How can an antibody grip a surface crowded with charged side chains that are already well solvated by water? The site on this Leptospira response regulator receiver domain protein posed that problem. Its helices and loops carried many acidic residues, mixed with a few basic and hydrophobic ones.

Target sequence: MNPTQGNGTSTTIQTIRILIAEDDHINQIIAKRMFQKSGYEVEIVNNGLEVLTAIRRSKYDIIYLDLIMPELGGFETARRLREEFKESAEPPWIVALTAMSLADEFEEYLESGMDSFISKPYKLEDIRNSIDDYFVRKSK

Starting antibody Fv: VH: EVQLLESGGGLVQPGGSLRLSCAASGFSFSTYSMSWVRQAPGKGLEWVSAISGYRGIIYYADSVKGRFTISRDNSKNTLYLQMNSLRDEDTAVYYCAKVEYLGLSDAFADWGQGTLVTVSS VL: DIQMTQSPSSLSASVGDRVTITCQASQDISKVLNWYQQRPGKAPKLLIFEASKLHTGVPSRFSGSGSGTDFTFTISSLQPEDIATYYCQQKRRGKFTFGQGTKLEIK

This is the structural model for those sequences.
């Protein structure tokens, strides 16, 4: 997606590639719309195996992983991503999408190789903060 | 095939020390969490400690914290348990186990055959 | 810390019987509960994960159910090779906890 700004002030928007793994069709539509409202286009896959296929075709800067998915869940997907990118200088940033009841399992996210999380249901502010956090940590 | 081979068990007096090793093969050791689980004679399973593959995050059961140290050497595919200040209640078979993410569950998917530690005066 | 209580602590049953073992968590653990079989003199073997899902290669006579605090493990038709001690297990905040075990014997 070309970065654009519609309020009369020129701002350089850093282009990033975002992948979202989400198996629920309604949640896919909601996520795509919310990221678009935040100024980002996303690619959507249905499960962890499709994430692994996608990362072999393209580089992604941020990967959002639902924890509950058919075929391959979010924790094992994160572990395999860390295995795939263990020698990479620029591995993807991995963000868990988690139900509120699992938010206090933060250590589980870190153990699997995730970098942060967003609690579901998430709002536009959550998406913006998540992407801002990526840029802050990348600049350090 | 996944193989986990424990060693280093033996007879030791209370207050003594032992170092257990677990040689791992058949999987990408460095990315898996690993654990020690023990079983006193005639008793149930008791989790002892775990260390994550990514970031090396370490956890201990309260019964061993401060006395036992888990570590790993990813270049040698080996898990370790340093046991200090041993007590009679530490007498057990010690199993090395590989942790696997299965859905939302952390499960001990593969186990070694165990090594016996006997703490006796 | 979360405590896991199994019932019964032991039982005897005949070949072909339906066997049920229960596990109760001291706090809500959702469906994040696993079941293990330990045959005499052997290391434990994972049977069921996430309360009800069979691990690869586990016979279909084994099943599990439950959510929250109350969980059930069932052997639909007991076989001679099912002589073992069975354990439930959970993990939360980095710490694993097993139930005390249920010893199963065949008459």
């Amino acid at each position: 997606m070309n970065p654009t700004q519609g309020n009369g002030t020129s701002t350089t928007i850093q282009t990033i590639r975002i992948l979202i793994a989400e198996d629920d069709h309604i949640n896919q539509i909601i996520a795509k719309r919310m990221f678009q409202k935040s100024g980002y286009e996303v690619e959507i896959v249905n499960n962890g195996l499709e994430v692994l296929t996608a990362i072999r075709r393209s580089k992604y800067d941020i990967i959002y992983l639902d924890l509950i998915m058919p075929e391959l869940g979010g924790f094992e997907t994160a572990r395999r991503l860390r295995e795939e990118f263990k020698e990479s200088a620029e591995p993807p940033w991995i963000v868990a999408l988690t139900a509120m009841s699992l938010a206090d399992e933060f250590e589980e996210y870190l153990e699997s190789g995730m970098d942060s999380f967003i609690s579901k249901p998430y709002k536009l502010e959550d998406i913006r903060n998540s992407i801002d956090d990526y840029f802050v940590r990348k600049s350090k | 095939e996944v193989q986990l081979l424990e060693s280093g068990g033996g007879l030791v007096q209370p207050g003594g020390s032992l170092r257990l090793s677990c040689a791992a093969s058949g999987f990408s050791f460095s990315t898996y969490s690993m654990s020690w689980v023990r079983q006193a004679p005639g008793k149930g399973l008791e989790w002892v400690s775990a260390i994550s593959g990514y970031r090396g995050i370490i956890y201990y059961a309260d019964s061993v914290k401060g006395r036992f140290t888990i570590s790993r050497d990813n270049s040698k595919n080996t898990l370790y348990l340093q046991m200090n200040s041993l007590r009679d209640e530490d007498t057990a078979v010690y199993y090395c186990a590989k942790v696997e993410y299965l859905g939302l569950s952390d499960a001990f998917a593969d186990w070694g055959q165990g090594t016996l530690v006997t703490v006796s005066s | 810390d979360i405590q896991m209580t199994q019932s019964p602590s032991s039982l005897s049953a005949s070949v072909g019987d339906r066997v049920t073992i229960t596990c109760q968590a001291s706090q809500d653990i959702s469906k994040v509960l696993n079941w293990y079989q330990q045959r005499p003199g052997k290391a434990p073997k994972l049977l069921i994960f996430e309360a009800s899902k069979l691990h690869t290669g586990v016979p279909s006579r084994f099943s599990g159910s439950g959510s929250g605090t109350d969980f059930t493990f069932t052997i639909s038709s007991l076989q001679p090779e099912d002589i073992a001690t069975y354990y439930c297990q959970q993990k939360r905040r980095g710490k694993f906890t097993f139930g005390q075990g249920t010893k199963l014997e065949i008459k």

All structures and outcomes described here were computed from models of the interface, and none was measured. Residues are numbered sequentially along each chain, and the antibody's are marked heavy or light. Each trial was built on, and compared with, the best design so far, called the baseline.

## Trial 1: Heavy 32 and 101, light 92

The mutations heavy p.Tyr32Gln/heavy p.Tyr101Lys/light p.Arg92Leu were predicted to impair binding severely. In the baseline, heavy Tyr101 lay against target Phe75, Glu76, Arg79 and Ser112 and hydrogen-bonded to the backbone of target Glu111 and Ser112. Heavy Tyr32 hydrogen-bonded to target Arg79, and light Arg92 formed a salt bridge with target Asp104.

The variant could not be placed reliably on the target. A flexible lysine would be a poor substitute for a broad aromatic ring, but any of the mutations could have contributed.

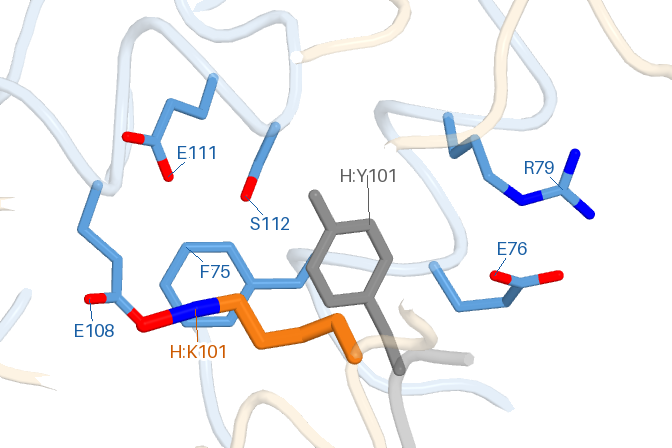
Heavy p.Tyr101Lys, with the old side chain in gray, the new one in orange, and target residues including Phe75, Arg79 and Ser112 in blue. The close-ups each come from a single predicted structure, whose polar contacts are dashed; a bond that most other predictions lack is treated as absent in the text.

## Trial 2: Heavy 52, 59 and 101

The variant heavy p.Ser52Phe/heavy p.Tyr59Ser/heavy p.Tyr101Gly ranked far worse. Heavy Ser52 had sat against target Glu111, while heavy Tyr59 had hydrogen-bonded to that glutamate and touched target Glu107. The mutations put a large ring at a small residue's position and stripped rings from the other sites. Both crowding and lost packing were plausible, but no dependable model of the complex emerged to distinguish them.

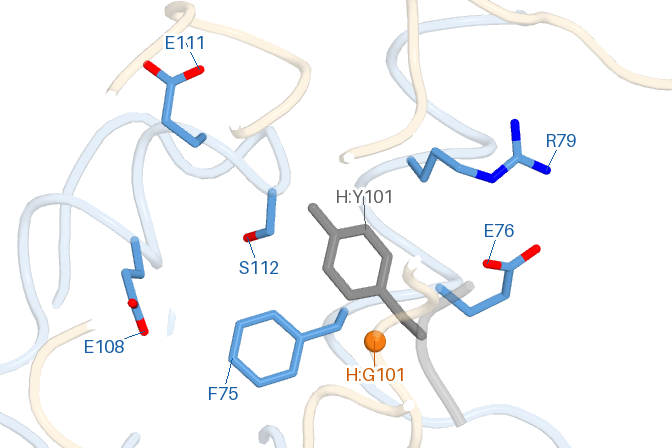
Heavy p.Tyr101Gly beside target Phe75, Glu76, Arg79 and Ser112.

## Trial 3: Heavy 101, light 93 and 94

Combining heavy p.Tyr101Thr/light p.Arg93Gly/light p.Gly94Arg was predicted to be highly damaging. Light Arg93 had formed a salt bridge with target Asp104, and light Gly94 had only grazed target Glu111. The new contacts were uncertain, although threonine was probably too short to span the surface covered by heavy Tyr101. That tyrosine had now been replaced in three poorly ranked variants, which suggested its importance without isolating it.

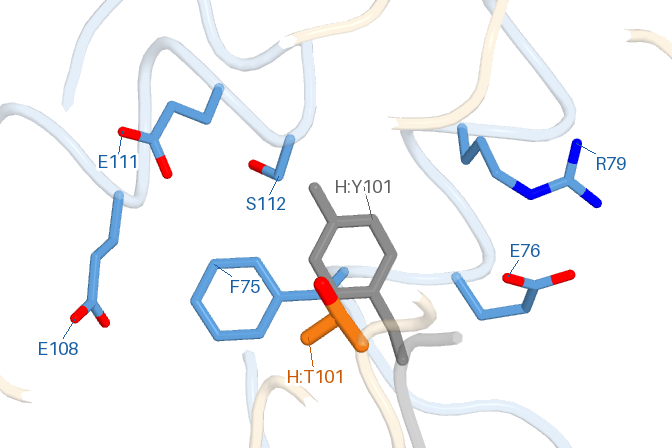
Heavy p.Tyr101Thr near target Phe75, Arg79, Glu111 and Ser112.

## Trial 4: Heavy 28 and 59, light 91

A large loss of binding was predicted for heavy p.Ser28Thr/heavy p.Tyr59Arg/light p.Lys91Asn. In the baseline, heavy Ser28 hydrogen-bonded to target Glu83, heavy Tyr59 did so to target Glu111, and light Lys91 formed salt bridges with target Glu108 and Glu111. Neutral asparagine could not have balanced those acids as lysine did. This was one possible cause, though the mutations came together and the variant's position on the target was unresolved.

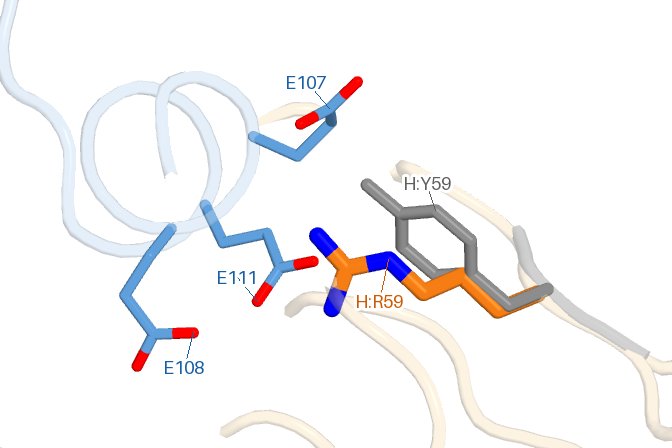
Heavy p.Tyr59Arg superimposed on the baseline pose, with target Glu107, Glu108 and Glu111.

## Trial 5: Heavy 54 and 59, light 94

With heavy p.Tyr54Ile/heavy p.Tyr59Asn/light p.Gly94Tyr, the design ranked far below the baseline. Heavy Tyr54 had rested on target Arg82 and Gly113. Glycine leaves backbone exposed for a flat ring to cover, and branched isoleucine may have fitted less well. Shortening heavy Tyr59 or enlarging light Gly94 could also have disturbed the region around target Glu111. Without a trustworthy bound structure, the cause remained open.

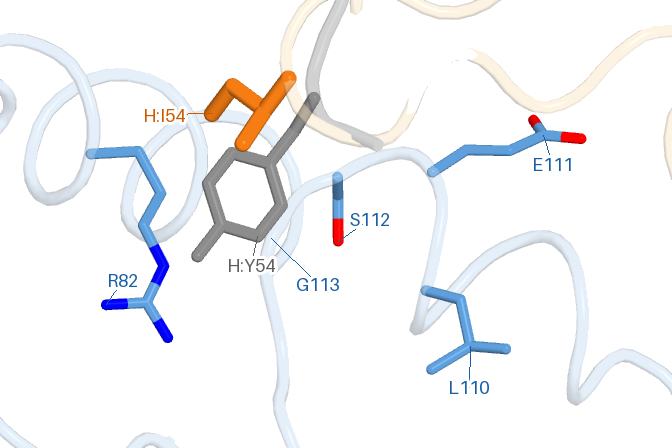
Heavy p.Tyr54Ile laid onto the baseline pose, near target Arg82, Leu110 and Gly113.

## Trial 6: Light 93

The single mutation light p.Arg93Tyr was predicted to impair binding greatly. Tyrosine lacked the charge that had paired light Arg93 with target Asp104, and the variant had no well-defined placement. The effect belonged to this mutation alone, but it did not establish that the salt bridge was essential. Difficulty in accommodating a rigid ring in this loop could also have explained it.

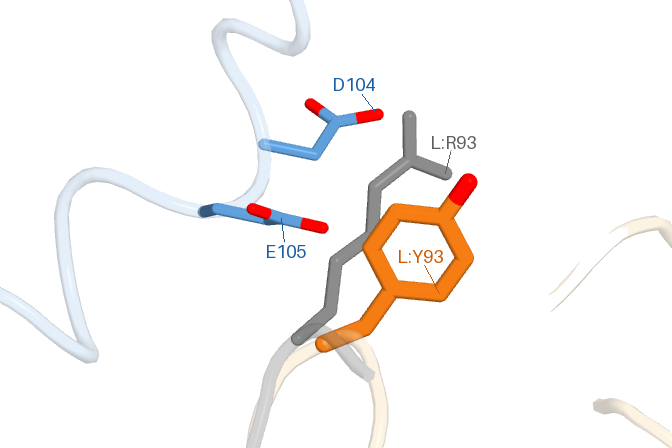
Light p.Arg93Tyr with target Asp104 and Glu105.

## Trial 7: Heavy 57

Heavy p.Ile57Tyr ranked worse. The isoleucine had packed against target Leu110 and Glu111, whereas tyrosine retained only the leucine contact. Nearby, heavy Arg55 lost its hydrogen bonds to the backbone of target Leu110 and Met114. The isoleucine's shape therefore seemed to matter both for its own packing and for the positioning of its neighbor.

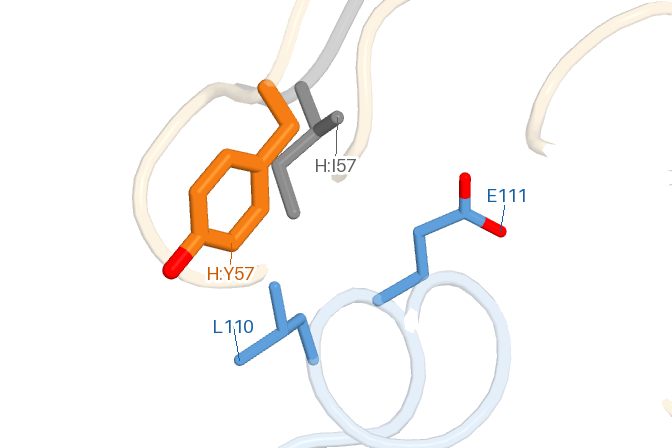
Heavy p.Ile57Tyr beside target Leu110 and Glu111.

## Trial 8: Heavy 31 and 55, light 91

The set heavy p.Thr31Asp/heavy p.Arg55Met/light p.Lys91His was predicted to be very damaging. Heavy Thr31 had hydrogen-bonded to target Arg79 and touched target Glu83. Heavy Arg55 had supplied a salt bridge to target Asp115 as well as its bonds to the target backbone, none of which methionine's side chain could reproduce.

Because histidine is mostly neutral, every mutation made the antibody more negative opposite an acidic surface. Poorer charge complementarity was a reasonable inference, although the new contacts could not be modelled with confidence.

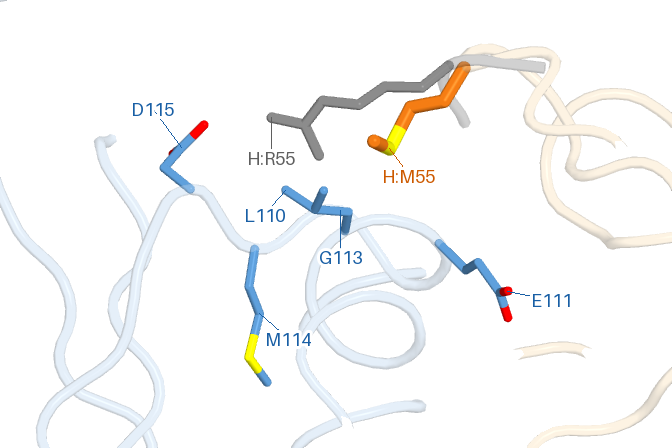
Heavy p.Arg55Met overlaid on the baseline pose, with target Leu110, Met114 and Asp115.

## Trial 9: Heavy 31

On its own, heavy p.Thr31Arg ranked far worse. The small threonine had contacted both target Arg79 and Glu83, while the arginine variant gave no reliable complex. A long cationic side chain may have been crowded there, or repelled by target Arg79 and Arg80. The site's overall acidity was evidently a poor guide to this particular position.

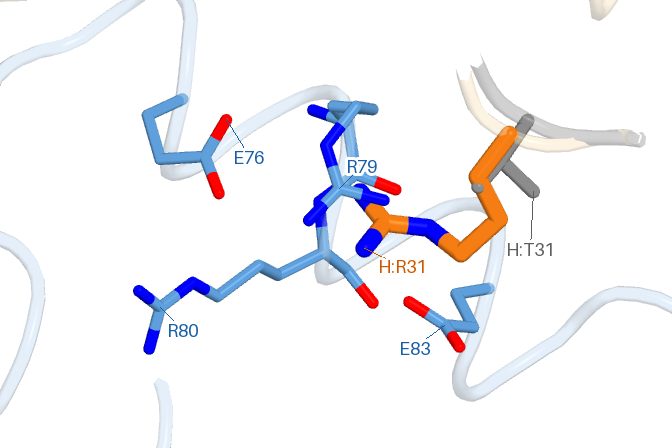
Heavy p.Thr31Arg placed on the baseline pose among target Glu76, Arg79, Arg80 and Glu83.

## Trial 10: Heavy 106

The single mutation heavy p.Asp106Ser was predicted to improve binding greatly, and it was carried into the new baseline. The aspartate had held a negative charge close to target Glu108 and Glu111. Serine removed that charge and hydrogen-bonded to target Glu108. Turning a repulsion into a favorable contact apparently far outweighed the loss of the hydrogen bond from heavy Tyr101 to the backbone of target Glu111.

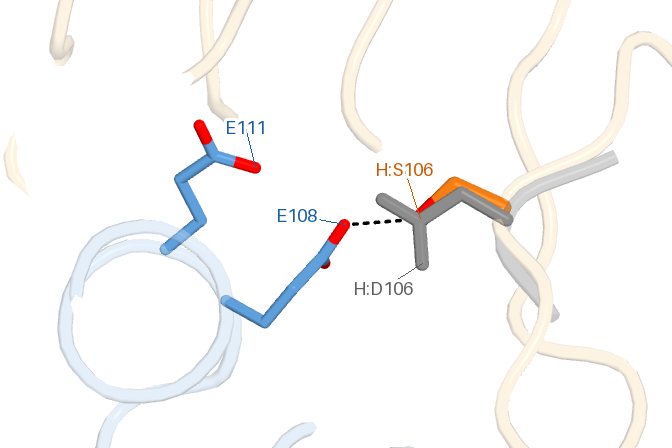
Heavy p.Asp106Ser with target Glu108 and Glu111.

## Trial 11: Heavy 28, 101 and 104

Against the new baseline, heavy p.Ser28Thr/heavy p.Tyr101Thr/heavy p.Leu104Arg ranked far worse. Heavy Thr28 preserved the hydrogen bond to target Glu83, but heavy Thr101 reached only target Phe75 out of the tyrosine's broad footprint. Heavy Leu104 had packed against target Ile68, Phe75 and Met100, and arginine kept only the methionine contact.

Elsewhere, heavy Ile57 lost its packing with target Glu111, and light Arg92 and Arg93 lost contacts with target Asp104. Reduced coverage of the hydrophobic patch was the likeliest explanation, though the blame could not be divided among the mutations.

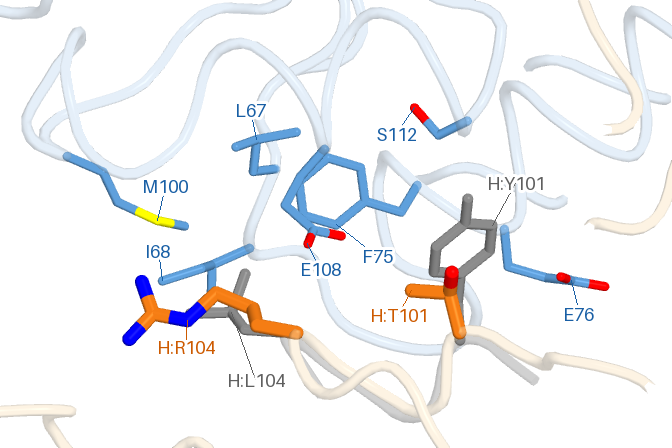
Heavy p.Tyr101Thr/heavy p.Leu104Arg near target Ile68, Phe75, Met100 and Ser112.

## Trial 12: Heavy 59 and 106, light 93

Together, heavy p.Tyr59Arg/heavy p.Ser106Arg/light p.Arg93Ser were predicted to be advantageous, and all three entered the baseline. Where heavy Ser106 had offered a hydrogen bond to target Glu108, arginine formed a salt bridge with that residue, bonded to its backbone and packed against target Phe75. Heavy Arg59 still touched target Glu107 but gave up the tyrosine's contacts with target Glu111.

Light Ser93 only brushed target Glu105 and Glu108, and the salt bridges from light positions 92 and 93 to target Asp104 disappeared. Meanwhile, the backbone of light Gly94 gained a hydrogen bond to target Glu108, and heavy Arg55 gained packing against target Leu110. Fuller engagement of target Glu108 plausibly repaid the losses, but this trial isolated no single mutation.

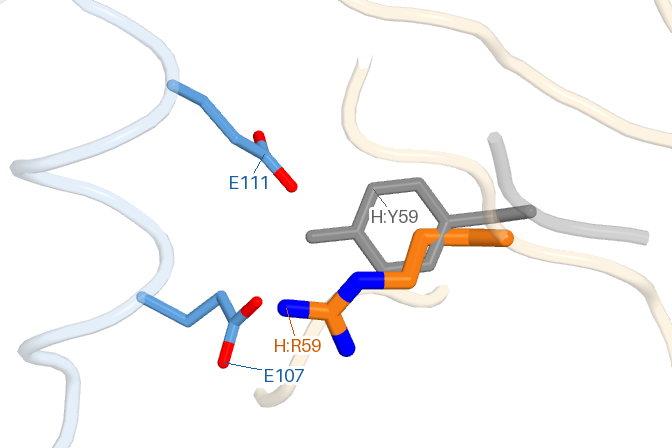
Heavy p.Tyr59Arg beside target Glu107 and Glu111.

## Trial 13: Heavy 57

Heavy p.Ile57Val was predicted to impair binding. Shorter by one carbon, valine kept the contact with target Glu111 but no longer reached target Leu110. Heavy Arg55 also lost its packing and backbone hydrogen bond with that leucine, although it was relieved of the nearby like charge of target Arg82. Since both a larger and a smaller replacement had disturbed heavy Arg55, isoleucine appeared to provide a close fit.

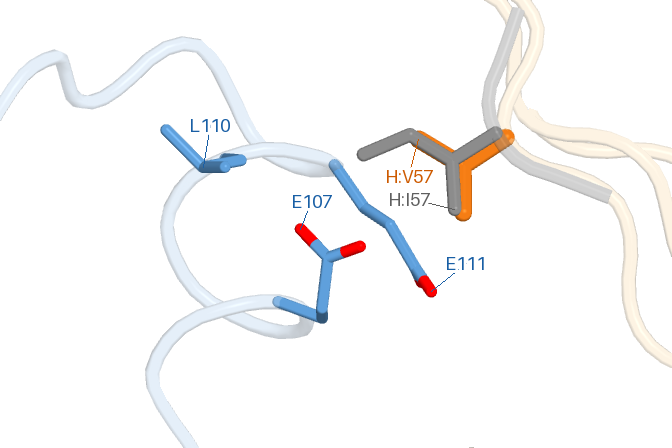
Heavy p.Ile57Val with target Glu107, Leu110 and Glu111.

## Trial 14: Heavy 99 and 106, light 91

The combination heavy p.Val99Glu/heavy p.Arg106Pro/light p.Lys91Arg ranked far worse. Heavy Pro106, with neither a charge nor a hydrogen-bond donor, lost the arginine's contacts with target Phe75 and Glu108. Light Arg91 preserved the lysine's salt bridges, and heavy position 99 made no consistent target contact before or after.

Heavy Tyr101 stopped packing against target Arg79, and heavy Leu104 exchanged target Phe75 for Leu67, while light Arg92 regained its bridge to target Asp104. Proline was a natural suspect, but the added glutamate could also have altered the heavy CDR3 loop.

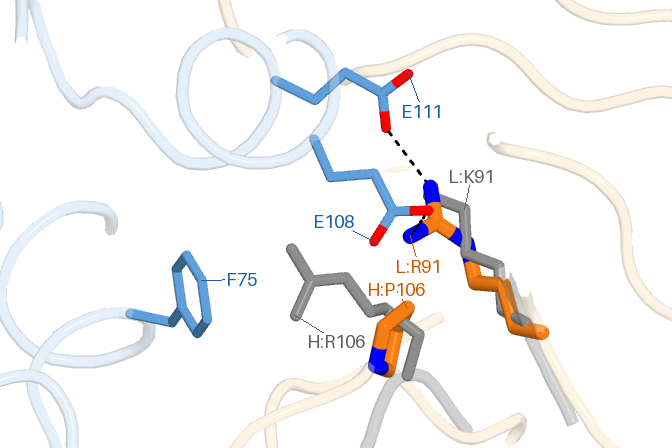
Light p.Lys91Arg/heavy p.Arg106Pro near target Phe75, Glu108 and Glu111.

## Trial 15: Heavy 59

The reversion heavy p.Arg59Tyr was predicted to be tolerated, ranking about the same, and the baseline kept arginine. Tyrosine packed against and hydrogen-bonded to target Glu107 and Glu111, whereas arginine had merely touched the former. These extra contacts brought no clear gain, perhaps because arginine offered a comparable long-range attraction. The improvement in trial 12 therefore probably arose from heavy Arg106, light Ser93 or both.

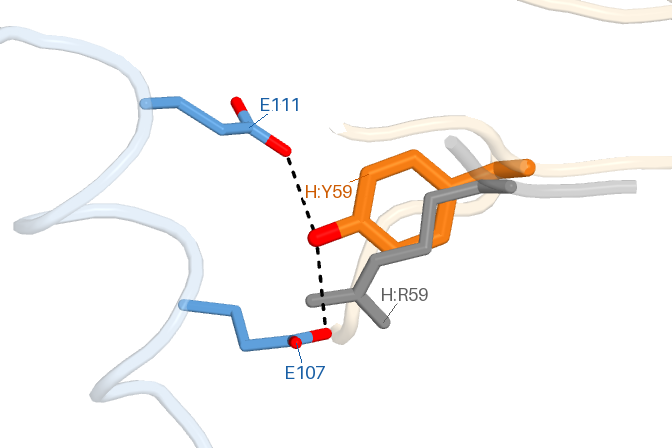
Heavy p.Arg59Tyr with target Glu107 and Glu111.

## What the predictions favored

The best design came from trial 12 and ranked far better than the start, with a confidently predicted interface. Its net mutations were heavy p.Tyr59Arg/heavy p.Asp106Arg/light p.Arg93Ser.

Final antibody Fv: VH: EVQLLESGGGLVQPGGSLRLSCAASGFSFSTYSMSWVRQAPGKGLEWVSAISGYRGIIRYADSVKGRFTISRDNSKNTLYLQMNSLRDEDTAVYYCAKVEYLGLSRAFADWGQGTLVTVSS VL: DIQMTQSPSSLSASVGDRVTITCQASQDISKVLNWYQQRPGKAPKLLIFEASKLHTGVPSRFSGSGSGTDFTFTISSLQPEDIATYYCQQKRSGKFTFGQGTKLEIK

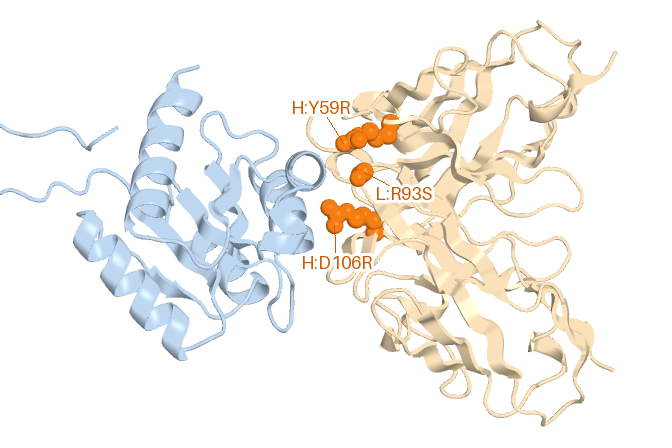
The whole final complex, with the target in pale blue, the antibody in pale orange and the side chains that differ from the start as orange spheres.

The predictions most clearly favored removing negative charge opposite target Glu108 and Glu111. The preferred designs had a hydrogen-bond donor or cation at heavy 106, supported by a cation at light 91. They covered the patch around target Phe75 with aromatic heavy Tyr101 and aliphatic heavy Leu104, and met target Asp115 and the nearby backbone with heavy Arg55, although these residues and light Lys91 were only mutated in combinations. Isoleucine was preferred at heavy 57, and small, polar threonine at heavy 31. Heavy 59 accepted arginine or tyrosine, and the salt bridges to target Asp104 were dispensable in the final design.

The models argued against an acid at heavy 106, and probably proline too. They also disfavored arginine at heavy 31, tyrosine at light 93, valine or tyrosine at heavy 57, and combinations that removed the ring of heavy Tyr101.